Substitutions in a minibinder against a DUF7718 domain-containing protein

The target is a DUF7718 domain-containing protein from Anaerolineae; the chain shown may be one domain of it.

Target sequence: MAQLNAPEDKVCKTLAQETAFEVSLDLGVMMRVRFVRQRNRIISFVVQLECLIDNNWYPIIRYDTAHQFAHYDILRPDGTQDKRPMSVTDFNEALTYAQQDIKANFRYYRTRFEGWLNE

Starting binder, the first baseline: MREYIRAIVESYREGNVERAMEFLKEMKEEFGLSREEMEDVVDELFDILLKQDPEAFMFLEMLTKYSEKLYEN

Predicted complex (target, then binder):
Amino acid sequence: MAQLNAPEDKVCKTLAQETAFEVSLDLGVMMRVRFVRQRNRIISFVVQLECLIDNNWYPIIRYDTAHQFAHYDILRPDGTQDKRPMSVTDFNEALTYAQQDIKANFRYYRTRFEGWLNE
Amino acid sequence: MREYIRAIVESYREGNVERAMEFLKEMKEEFGLSREEMEDVVDELFDILLKQDPEAFMFLEMLTKYSEKLYEN
């Protein structure tokens, strides 16, 4: 039992915990979130805005930590994407920013995507 | 200390991050918590709240940031 203090530090440092959820932001608008943490530190995440347009669900913008840095992908209907680094490098802050950005701006992102669809 | 943790969990359910922050400050003052001890409190809150509600991350991150400020001078 006494070992748990030192093994507790090792377990906390090596124990990765995953959380995943979806939030309906509006009719036909979904934010999907998945993150992995060790204790209170985020080691990876994906946050993706999805919208129902003309009876099809499209991914619109995705924030993630692929390649070990926080970035976002601007997704287009033709399957192309524009990948940009996030100015926020701390993953906890980046995960918060991603969710706040999508919650605040999903109408703009949807309208922009719909414009591309109609080209 | 468990009473404070319960009060913080209740503050989350009420949507009241400011009340939760006040409880963290009171814990630090009453028990003389070191930075490392406060980190353990915050880590326990992550375990409790994310198990109950996966959406609690943003509340928890606000508490994390506040707890760090309590030790800046």
């Amino acid at each position: 039992m006494a070992q748990l203090n030192a093994p507790e530090d090792k377990v906390c440092k090596t124990l990765a915990q995953e959380t995943a959820f979806e939030v309906s932001l509006d009719l036909g608008v979904m934010m999907r979130v998945r993150f992995v943490r060790q204790r209170n530190r985020i080691i990876s995440f994906v946050v993706q805005l999805e919208c129902l347009i003309d009876n099809n669900w499209y991914p619109i913008i995705r924030y993630d930590t692929a390649h070990q840095f926080a970035h976002y992908d601007i997704l287009r209907p033709d399957g192309t994407q524009d990948k940009r680094p996030m100015s926020v490098t701390d993953f906890n802050e980046a995960l918060t920013y991603a969710q706040q950005d999508i919650k605040a701006n999903f109408r703009y992102y949807r309208t922009r995507f719909e414009g591309w669809l109609n080209e | 200390m468990r009473e404070y943790i319960r009060a913080i969990v209740e503050s989350y359910r009420e949507g009241n991050v400011e009340r939760a922050m006040e409880f963290l400050k009171e814990m630090k003052e009453e028990f003389g918590l070191s930075r490392e001890e406060m980190e353990d409190v915050v880590d326990e809150l992550f375990d409790i709240l994310l198990k109950q509600d996966p959406e609690a991350f943003m509340f928890l991150e606000m508490l994390t940031k506040y707890s760090e400020k309590l030790y800046e001078n």

Structures and verdicts alike are computed: each candidate is judged by how good its interface is predicted to be, not by a measured affinity.

1. A candidate carries p.Leu50Ser and p.Glu55Asp. In the baseline, the binder's Leu50, on helix 3, packs against the target's Phe35 and Arg37, while Glu55, in the loop before helix 4, lies against the target's Phe21 and Val23. Explain how the pair changes predicted binding to the target. It is predicted to erode binding severely, so the baseline stands. The model gives no reliable placement for either new side chain, so new contacts cannot be read. Small, polar serine probably cannot replace leucine's greasy bulk, but the pair is not separated.

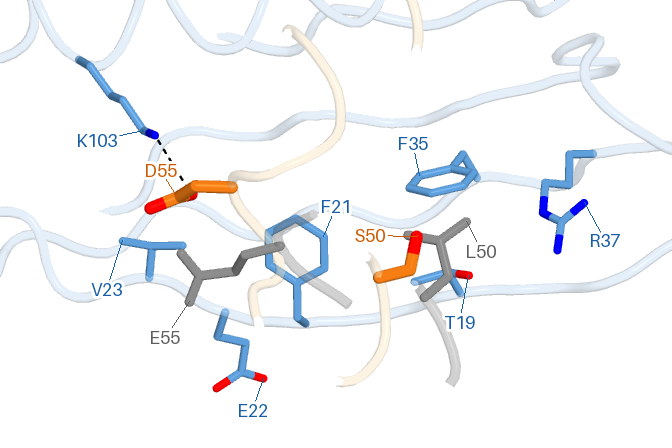
Binder substitutions p.Leu50Ser and p.Glu55Asp near target Phe21, Val23, Phe35 and Arg37, with old side chains gray, new ones orange and target residues blue. Dashes in these pictures mark polar contacts in a single prediction; the text goes by what most predictions agree on, which may be fewer bonds.

2. The next candidate carries p.Glu61Asn and p.Glu68Ala, both on helix 4. Glu61 hydrogen-bonds to and packs on the target's Asn92, but its negative charge also sits close to the target's Asp90. Glu68 has no steady contact with the target. Is the pair likely to strengthen binding? Yes, likely, according to the prediction, and both substitutions enter the baseline. Asn61 now hydrogen-bonds to the target's Asn92 and Glu93. Removing a negative charge from an acidic neighborhood probably helps. Position 68 still touches nothing steadily, though its share is not tested alone.

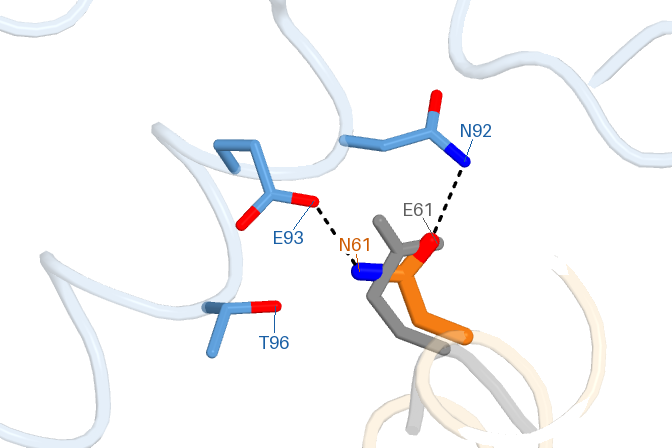
Binder substitution p.Glu61Asn beside target Asn92, Glu93 and Thr96.

3. Now p.Phe46Ile and p.Pro54Lys are tried together. Phe46, on helix 3, packs against the target's Arg37 and Asn40; Pro54, in the loop, packs against the target's Phe21. Can you tell me, please, whether predicted binding gets worse or better? Much worse, most likely, and the baseline is kept. Ile46 keeps both neighbors. Lys54 touches the target's Thr19 and Phe21, and its side chain hydrogen-bonds to the backbone of Ala20. Elsewhere, the binder's Asp43 loses its hydrogen bond to the backbone of the target's Asn40. That loss may contribute, but the contacts do not fully explain so large a drop.

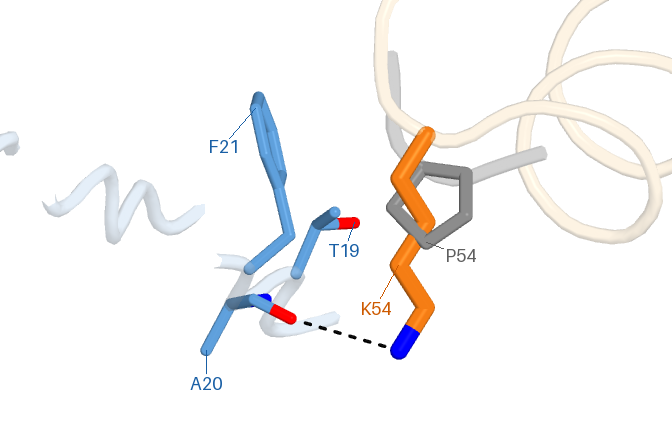
Binder substitution p.Pro54Lys near target Thr19, Ala20 and Phe21.

4. This candidate combines p.Asp47Asn with p.Phe57His. Asp47, on helix 3, forms a salt bridge with the target's Arg37. Phe57, on helix 4, packs among the target's Phe35, Ile42, Asn92 and Leu95. Predict the consequence for target engagement. Probably much weaker engagement, so neither substitution is carried forward. Asn47 still hydrogen-bonds to Arg37 but has no charge to pair with it, and His57 loses its packing on Asn92. A lost charge pair and a more polar ring in a greasy pocket are both plausible causes.

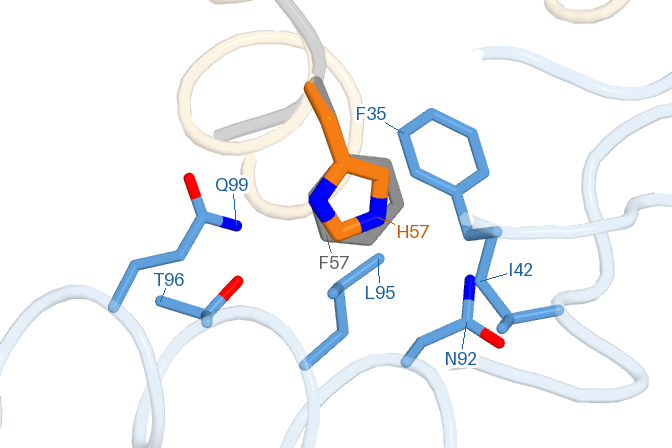
Binder substitution p.Phe57His near target Phe35, Ile42, Asn92 and Leu95.

5. Two neighbors on helix 3 change here: p.Glu39Ser and p.Asp40Ala. Glu39 makes only marginal contact with the target's Arg39, whereas Asp40 forms a salt bridge with it. In the computational model, does the pair tighten or loosen the complex? Neither; the modelled complex ranks about the same, and the baseline is retained. Ser39 grazes the target's Asn40, and Ala40 has no steady contact. The binder's Asp43 gains a hydrogen bond to Asn40. Asp43 also pairs with Arg39, which may be why losing Asp40's charge costs little.

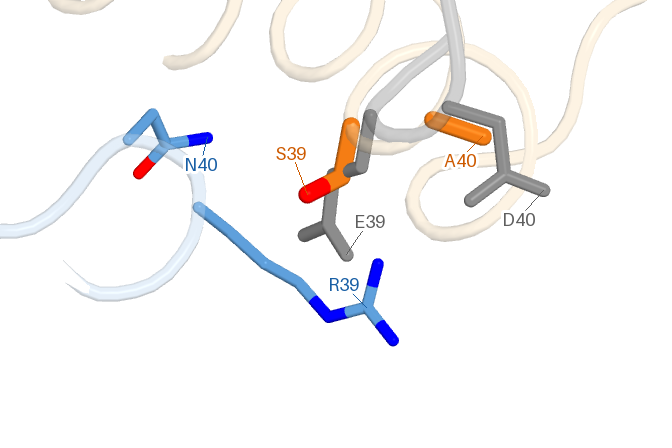
Binder substitutions p.Glu39Ser and p.Asp40Ala near target Arg39 and Asn40.

6. Two aromatic residues change together: p.Phe46Tyr and p.Phe57Leu. Phe46 packs against the target's Arg37 and Asn40, and Phe57 against Phe35, Ile42, Asn92 and Leu95. Relative to the baseline, is this candidate predicted to be a tighter or a looser binder? Much looser, so the baseline does not move. Tyr46 keeps both contacts, but Leu57 reaches only Phe35 and Leu95, and the binder's Asn61 loses its hydrogen bonds to the target's Asn92 and Glu93. Leucine probably fills less of the pocket than phenylalanine, though the tyrosine may also matter.

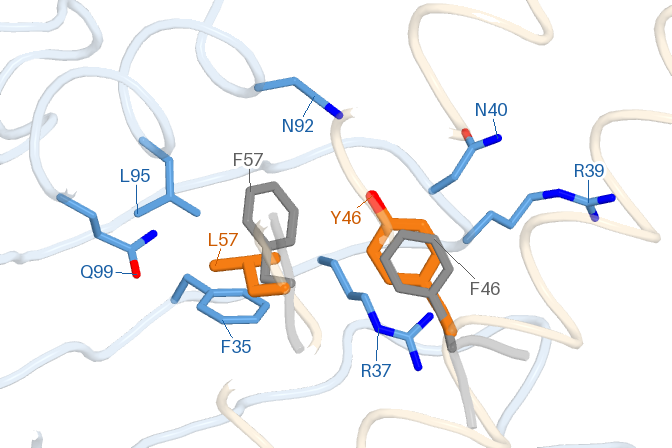
Binder substitutions p.Phe46Tyr and p.Phe57Leu near target Phe35, Arg37, Asn40 and Leu95.

7. Here p.Asp40Pro joins p.Glu55Asp. Asp40 pairs with the target's Arg39 from helix 3, and Glu55 now packs on the target's Phe21. Explain how the pair changes predicted binding. It is expected to erode binding severely; the baseline remains. Pro40 makes no steady contact, Asp55 still packs on Phe21, and Asp43 gains a hydrogen bond to the target's Asn40. Since a candidate with alanine at position 40 holds level, the missing salt bridge is a weak explanation. Proline's poor fit within a helix is a likelier one, though Asp55 may contribute.

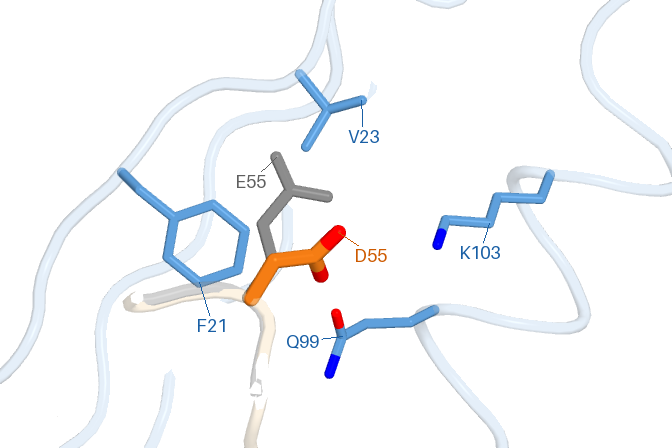
Binder substitution p.Glu55Asp near target Phe21, Val23 and Lys103.

8. Consider p.Phe46Asp with p.Asn61Tyr. Phe46 packs on the target's Arg37 and Asn40, and Asn61 hydrogen-bonds to the target's Asn92 and Glu93. Is the pair likely to strengthen binding? No, it probably weakens it greatly in the model's view, and the baseline is unchanged. Neither new side chain is placed reliably, so the contacts offer no explanation. Replacing a large aromatic ring with a small charged group plausibly costs packing at position 46, but the effect of Tyr61 cannot be separated.

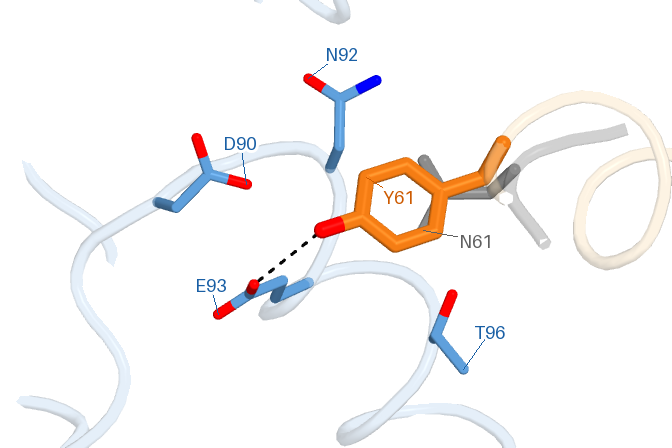
Binder substitution p.Asn61Tyr near target Asp90, Asn92 and Glu93.

9. Both substitutions in this candidate preserve charge: p.Asp43Glu and p.Lys65Arg. Asp43, on helix 3, packs on and salt-bridges the target's Arg39, and its side chain hydrogen-bonds to the backbone of Asn40. Lys65, on helix 4, packs on and salt-bridges the target's Glu93. Can you tell me, please, whether predicted binding gets worse or better? Much worse, most likely, leaving the baseline in place. Glu43 still packs on Arg39 but loses the salt bridge and hydrogen bond; Arg65 keeps its salt bridge but not its packing. Side-chain size, not just charge, probably matters here.

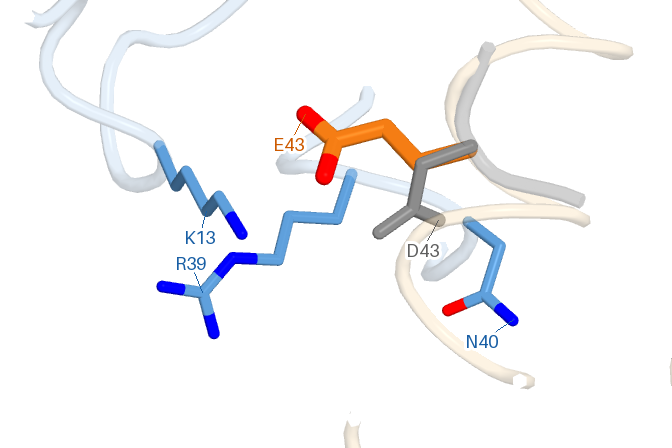
Binder substitution p.Asp43Glu near target Arg39 and Asn40.

10. Next come p.Asp47Asn and p.Pro54Ile. Asp47 salt-bridges the target's Arg37, and Pro54 packs on the target's Phe21. Predict the consequence for target engagement. Probably much weaker engagement, so the baseline holds. The model places neither new residue with confidence. Asparagine certainly removes the charge that pairs with Arg37, a likely part of the loss; what isoleucine contributes remains unknown.

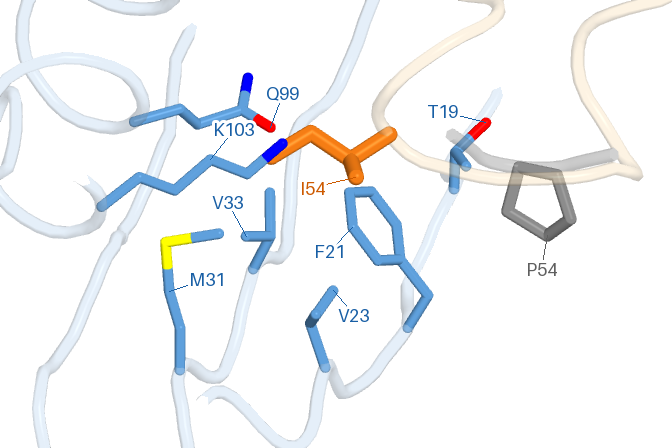
Binder substitution p.Pro54Ile, laid onto the earlier design's pose, near target Thr19, Phe21 and Val23.

11. Now p.Val42Ile is paired with p.Glu55Asp. Val42, on helix 3, only grazes the target's Asn40, while Glu55 packs on the target's Phe21. In the computational model, does the pair tighten or loosen the complex? It loosens the complex, plainly though not drastically, and the baseline is kept. Yet Ile42 packs on Asn40, Asp55 keeps Phe21 and adds a salt bridge with the target's Lys103, and the binder's Thr64 also packs on Asn40. These added contacts do not explain the poorer ranking.

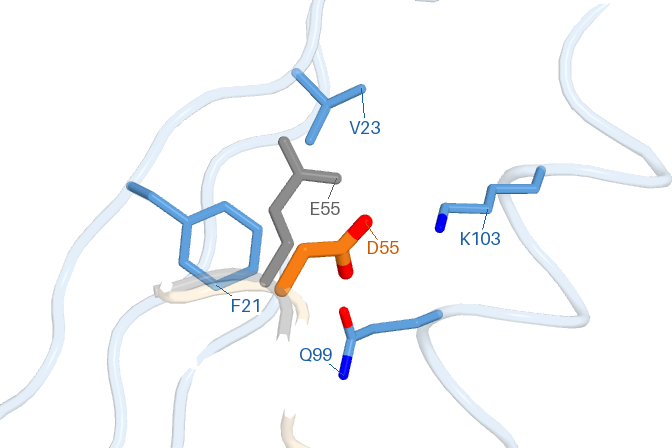
Binder substitution p.Glu55Asp near target Phe21, Val23 and Lys103.

12. Two helix 3 residues change to other greasy ones: p.Phe46Leu and p.Leu50Ile. Phe46 packs on the target's Arg37 and Asn40, and Leu50 on Phe35 and Arg37. Relative to the baseline, is this candidate predicted to be tighter or looser? Much looser; the baseline stays. Leu46 keeps only Arg37, and Ile50 packs on the target's Thr19 instead of its former partners. Asn61 loses its hydrogen bond to the target's Glu93, while Glu55 gains a salt bridge with Lys103. Greasiness alone probably does not suffice; shape seems to count.

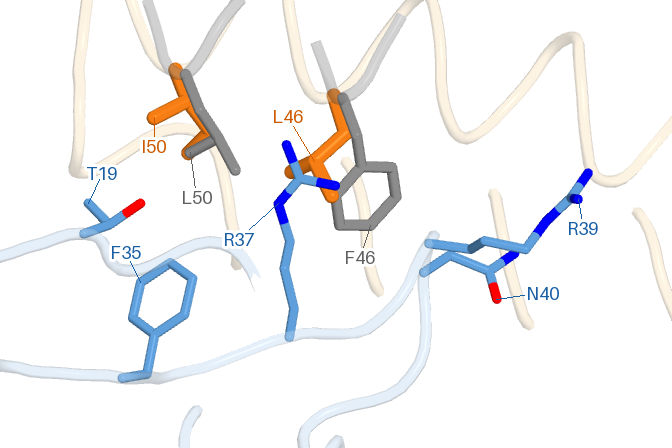
Binder substitutions p.Phe46Leu and p.Leu50Ile near target Thr19, Phe35, Arg37 and Asn40.

13. This candidate carries p.Glu39Asp and p.Met58Ile. Glu39 makes marginal contact with the target's Arg39; Met58, on helix 4, packs on the target's Thr96 and Gln99. Explain how the pair changes predicted binding. It is predicted to boost binding, and both substitutions join the baseline. Asp39 still only grazes Arg39, and Ile58 packs on the same two residues as methionine did. The contacts therefore do not explain the gain or show which substitution brings it.

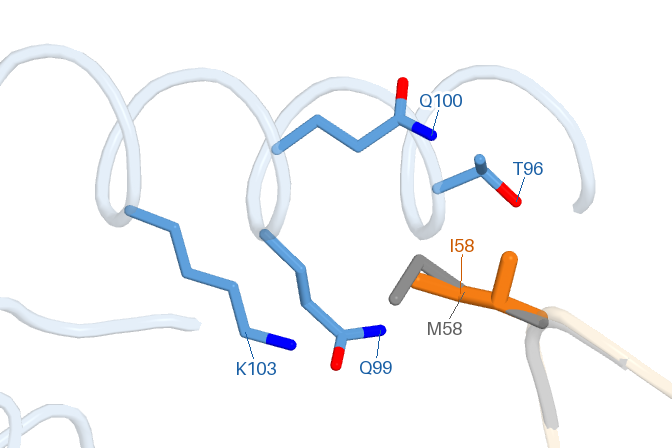
Binder substitution p.Met58Ile near target Thr96, Gln99 and Gln100.

14. Next, p.Val42Phe accompanies p.Phe57Ile. Val42 grazes the target's Asn40, and Phe57 packs on Phe35, Ile42, Asn92 and Leu95. Is the pair likely to strengthen binding? No, probably neutral by the prediction, so the baseline is not replaced. Phe42 now packs on Asn40, while Ile57 keeps Phe35, gains the target's Phe21 and loses its other three partners. Pro54 adds packing on Thr19, but Ile58 loses Thr96 and Lys65 loses its salt bridge with Glu93. Gains and losses may roughly cancel.

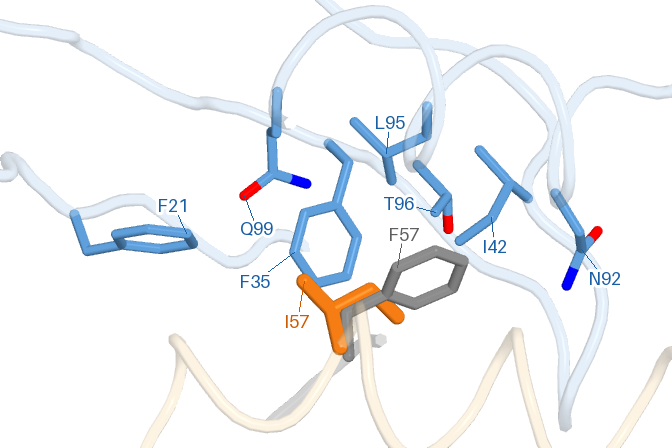
Binder substitution p.Phe57Ile near target Phe21, Phe35, Ile42, Asn92 and Leu95.

15. Helix 4 receives p.Phe57Trp and p.Asn61Leu. Phe57 packs on the target's Phe35, Ile42, Asn92 and Leu95; Asn61 hydrogen-bonds to Asn92 and Glu93. Can you tell me, please, whether predicted binding gets worse or better? Much worse, most likely, and the baseline survives. Trp57 packs on Phe21, Phe35, Leu95 and Gln99, and Leu61 on Ile42, Asn92 and Leu95. Asp43 moves its salt bridge from the target's Arg39 to Arg37 and loses its hydrogen bond at Asn40. Leucine's side chain cannot hydrogen-bond, a probable part of the cost.

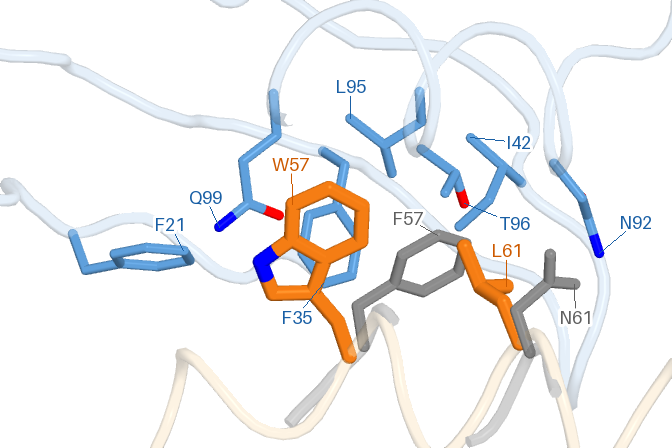
Binder substitutions p.Phe57Trp and p.Asn61Leu near target Phe35, Ile42, Asn92 and Leu95.

16. A candidate joins p.Pro54Tyr to p.Lys65Arg. Pro54 packs on the target's Phe21, and Lys65 packs on and salt-bridges Glu93. Predict the consequence for target engagement. Probably much weaker engagement, with the baseline retained. Tyr54 touches both Thr19 and Phe21, and Arg65 keeps the salt bridge but loses the packing on Glu93. Contacts this similar do not account for a large loss.

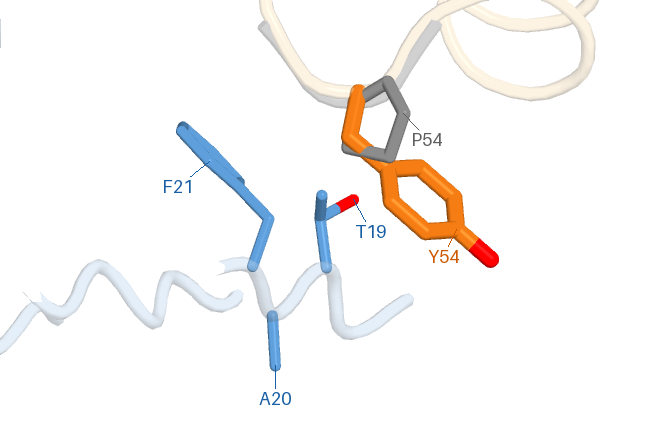
Binder substitution p.Pro54Tyr near target Thr19, Ala20 and Phe21.

17. On helix 3, p.Asp47Tyr is combined with p.Leu50Ile. Asp47 salt-bridges the target's Arg37, and Leu50 packs on Phe35 and Arg37. In the computational model, does the pair tighten or loosen the complex? It loosens the complex greatly, and the baseline is unchanged. Tyr47 only grazes the target's Gln17 and Arg37, while Ile50 packs on Thr19 instead of Phe35 and Arg37. Tyrosine's lack of negative charge probably leaves Arg37 poorly matched.

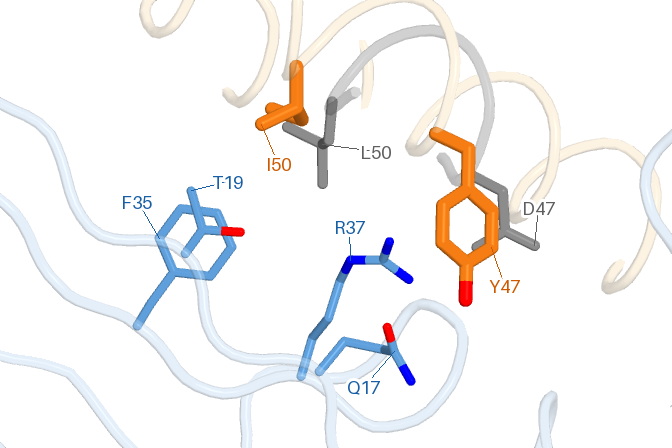
Binder substitutions p.Asp47Tyr and p.Leu50Ile near target Gln17, Thr19, Phe35 and Arg37.

18. Finally, p.Asp43Asn and p.Asp47Ser alter two acids on helix 3. Asp43 packs on and salt-bridges the target's Arg39 and hydrogen-bonds to the backbone of Asn40; Asp47 salt-bridges Arg37. Relative to the baseline, is this candidate predicted to be tighter or looser? Much looser, so neither substitution is adopted. Asn43 hydrogen-bonds to Arg37 instead, and Ser47 merely grazes that arginine. Losing two negative charges opposite two arginines is the likely reason.

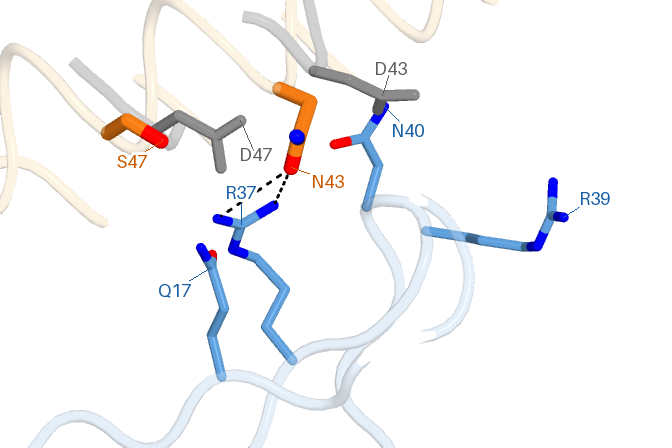
Binder substitutions p.Asp43Asn and p.Asp47Ser near target Arg37, Arg39 and Asn40.

The best design overall is the baseline with Asp39, Ile58, Asn61 and Ala68, predicted to bind better than the starting design.

Final binder: MREYIRAIVESYREGNVERAMEFLKEMKEEFGLSREEMDDVVDELFDILLKQDPEAFIFLNMLTKYSAKLYEN

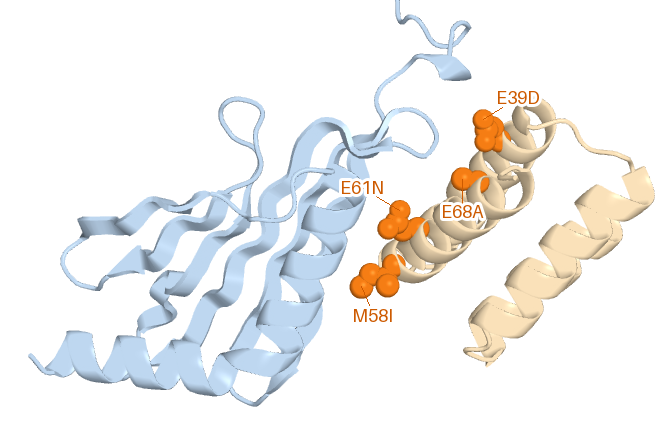
The whole final complex, with the target pale blue, the binder pale orange and side chains that differ from the start shown as orange spheres.

What does this target want from a binder? The predictions favor acids on helix 3 facing its arginines: Asp47 toward Arg37 and Asp43 toward Arg39. Every replacement tried at either position ranks far worse, even glutamate at 43, though always alongside another substitution. Asp40 seems more dispensable, since alanine is tolerated there; proline is best avoided.

Between and beside these charges, the predictions favor greasy side chains of particular shape. Phe46 and Leu50 outrank every alternative tried, although none is tested alone. At position 57, phenylalanine remains the safest choice against Phe35, Ile42, Asn92 and Leu95: histidine, leucine and tryptophan appear in much poorer candidates, while isoleucine holds level only beside Phe42.

In the loop, Pro54 and Glu55 are best kept, though contacts do not explain why. On helix 4, an uncharged hydrogen-bonding side chain suits position 61, near Asp90, Asn92 and Glu93; asparagine is favored over glutamate, tyrosine and leucine. Ile58 is a reasonable choice beside Thr96 and Gln99, and Lys65 suits acidic Glu93, with arginine appearing only in poorer pairs. Because every candidate changes two positions at once, these preferences are leads for single-substitution tests, not settled rules.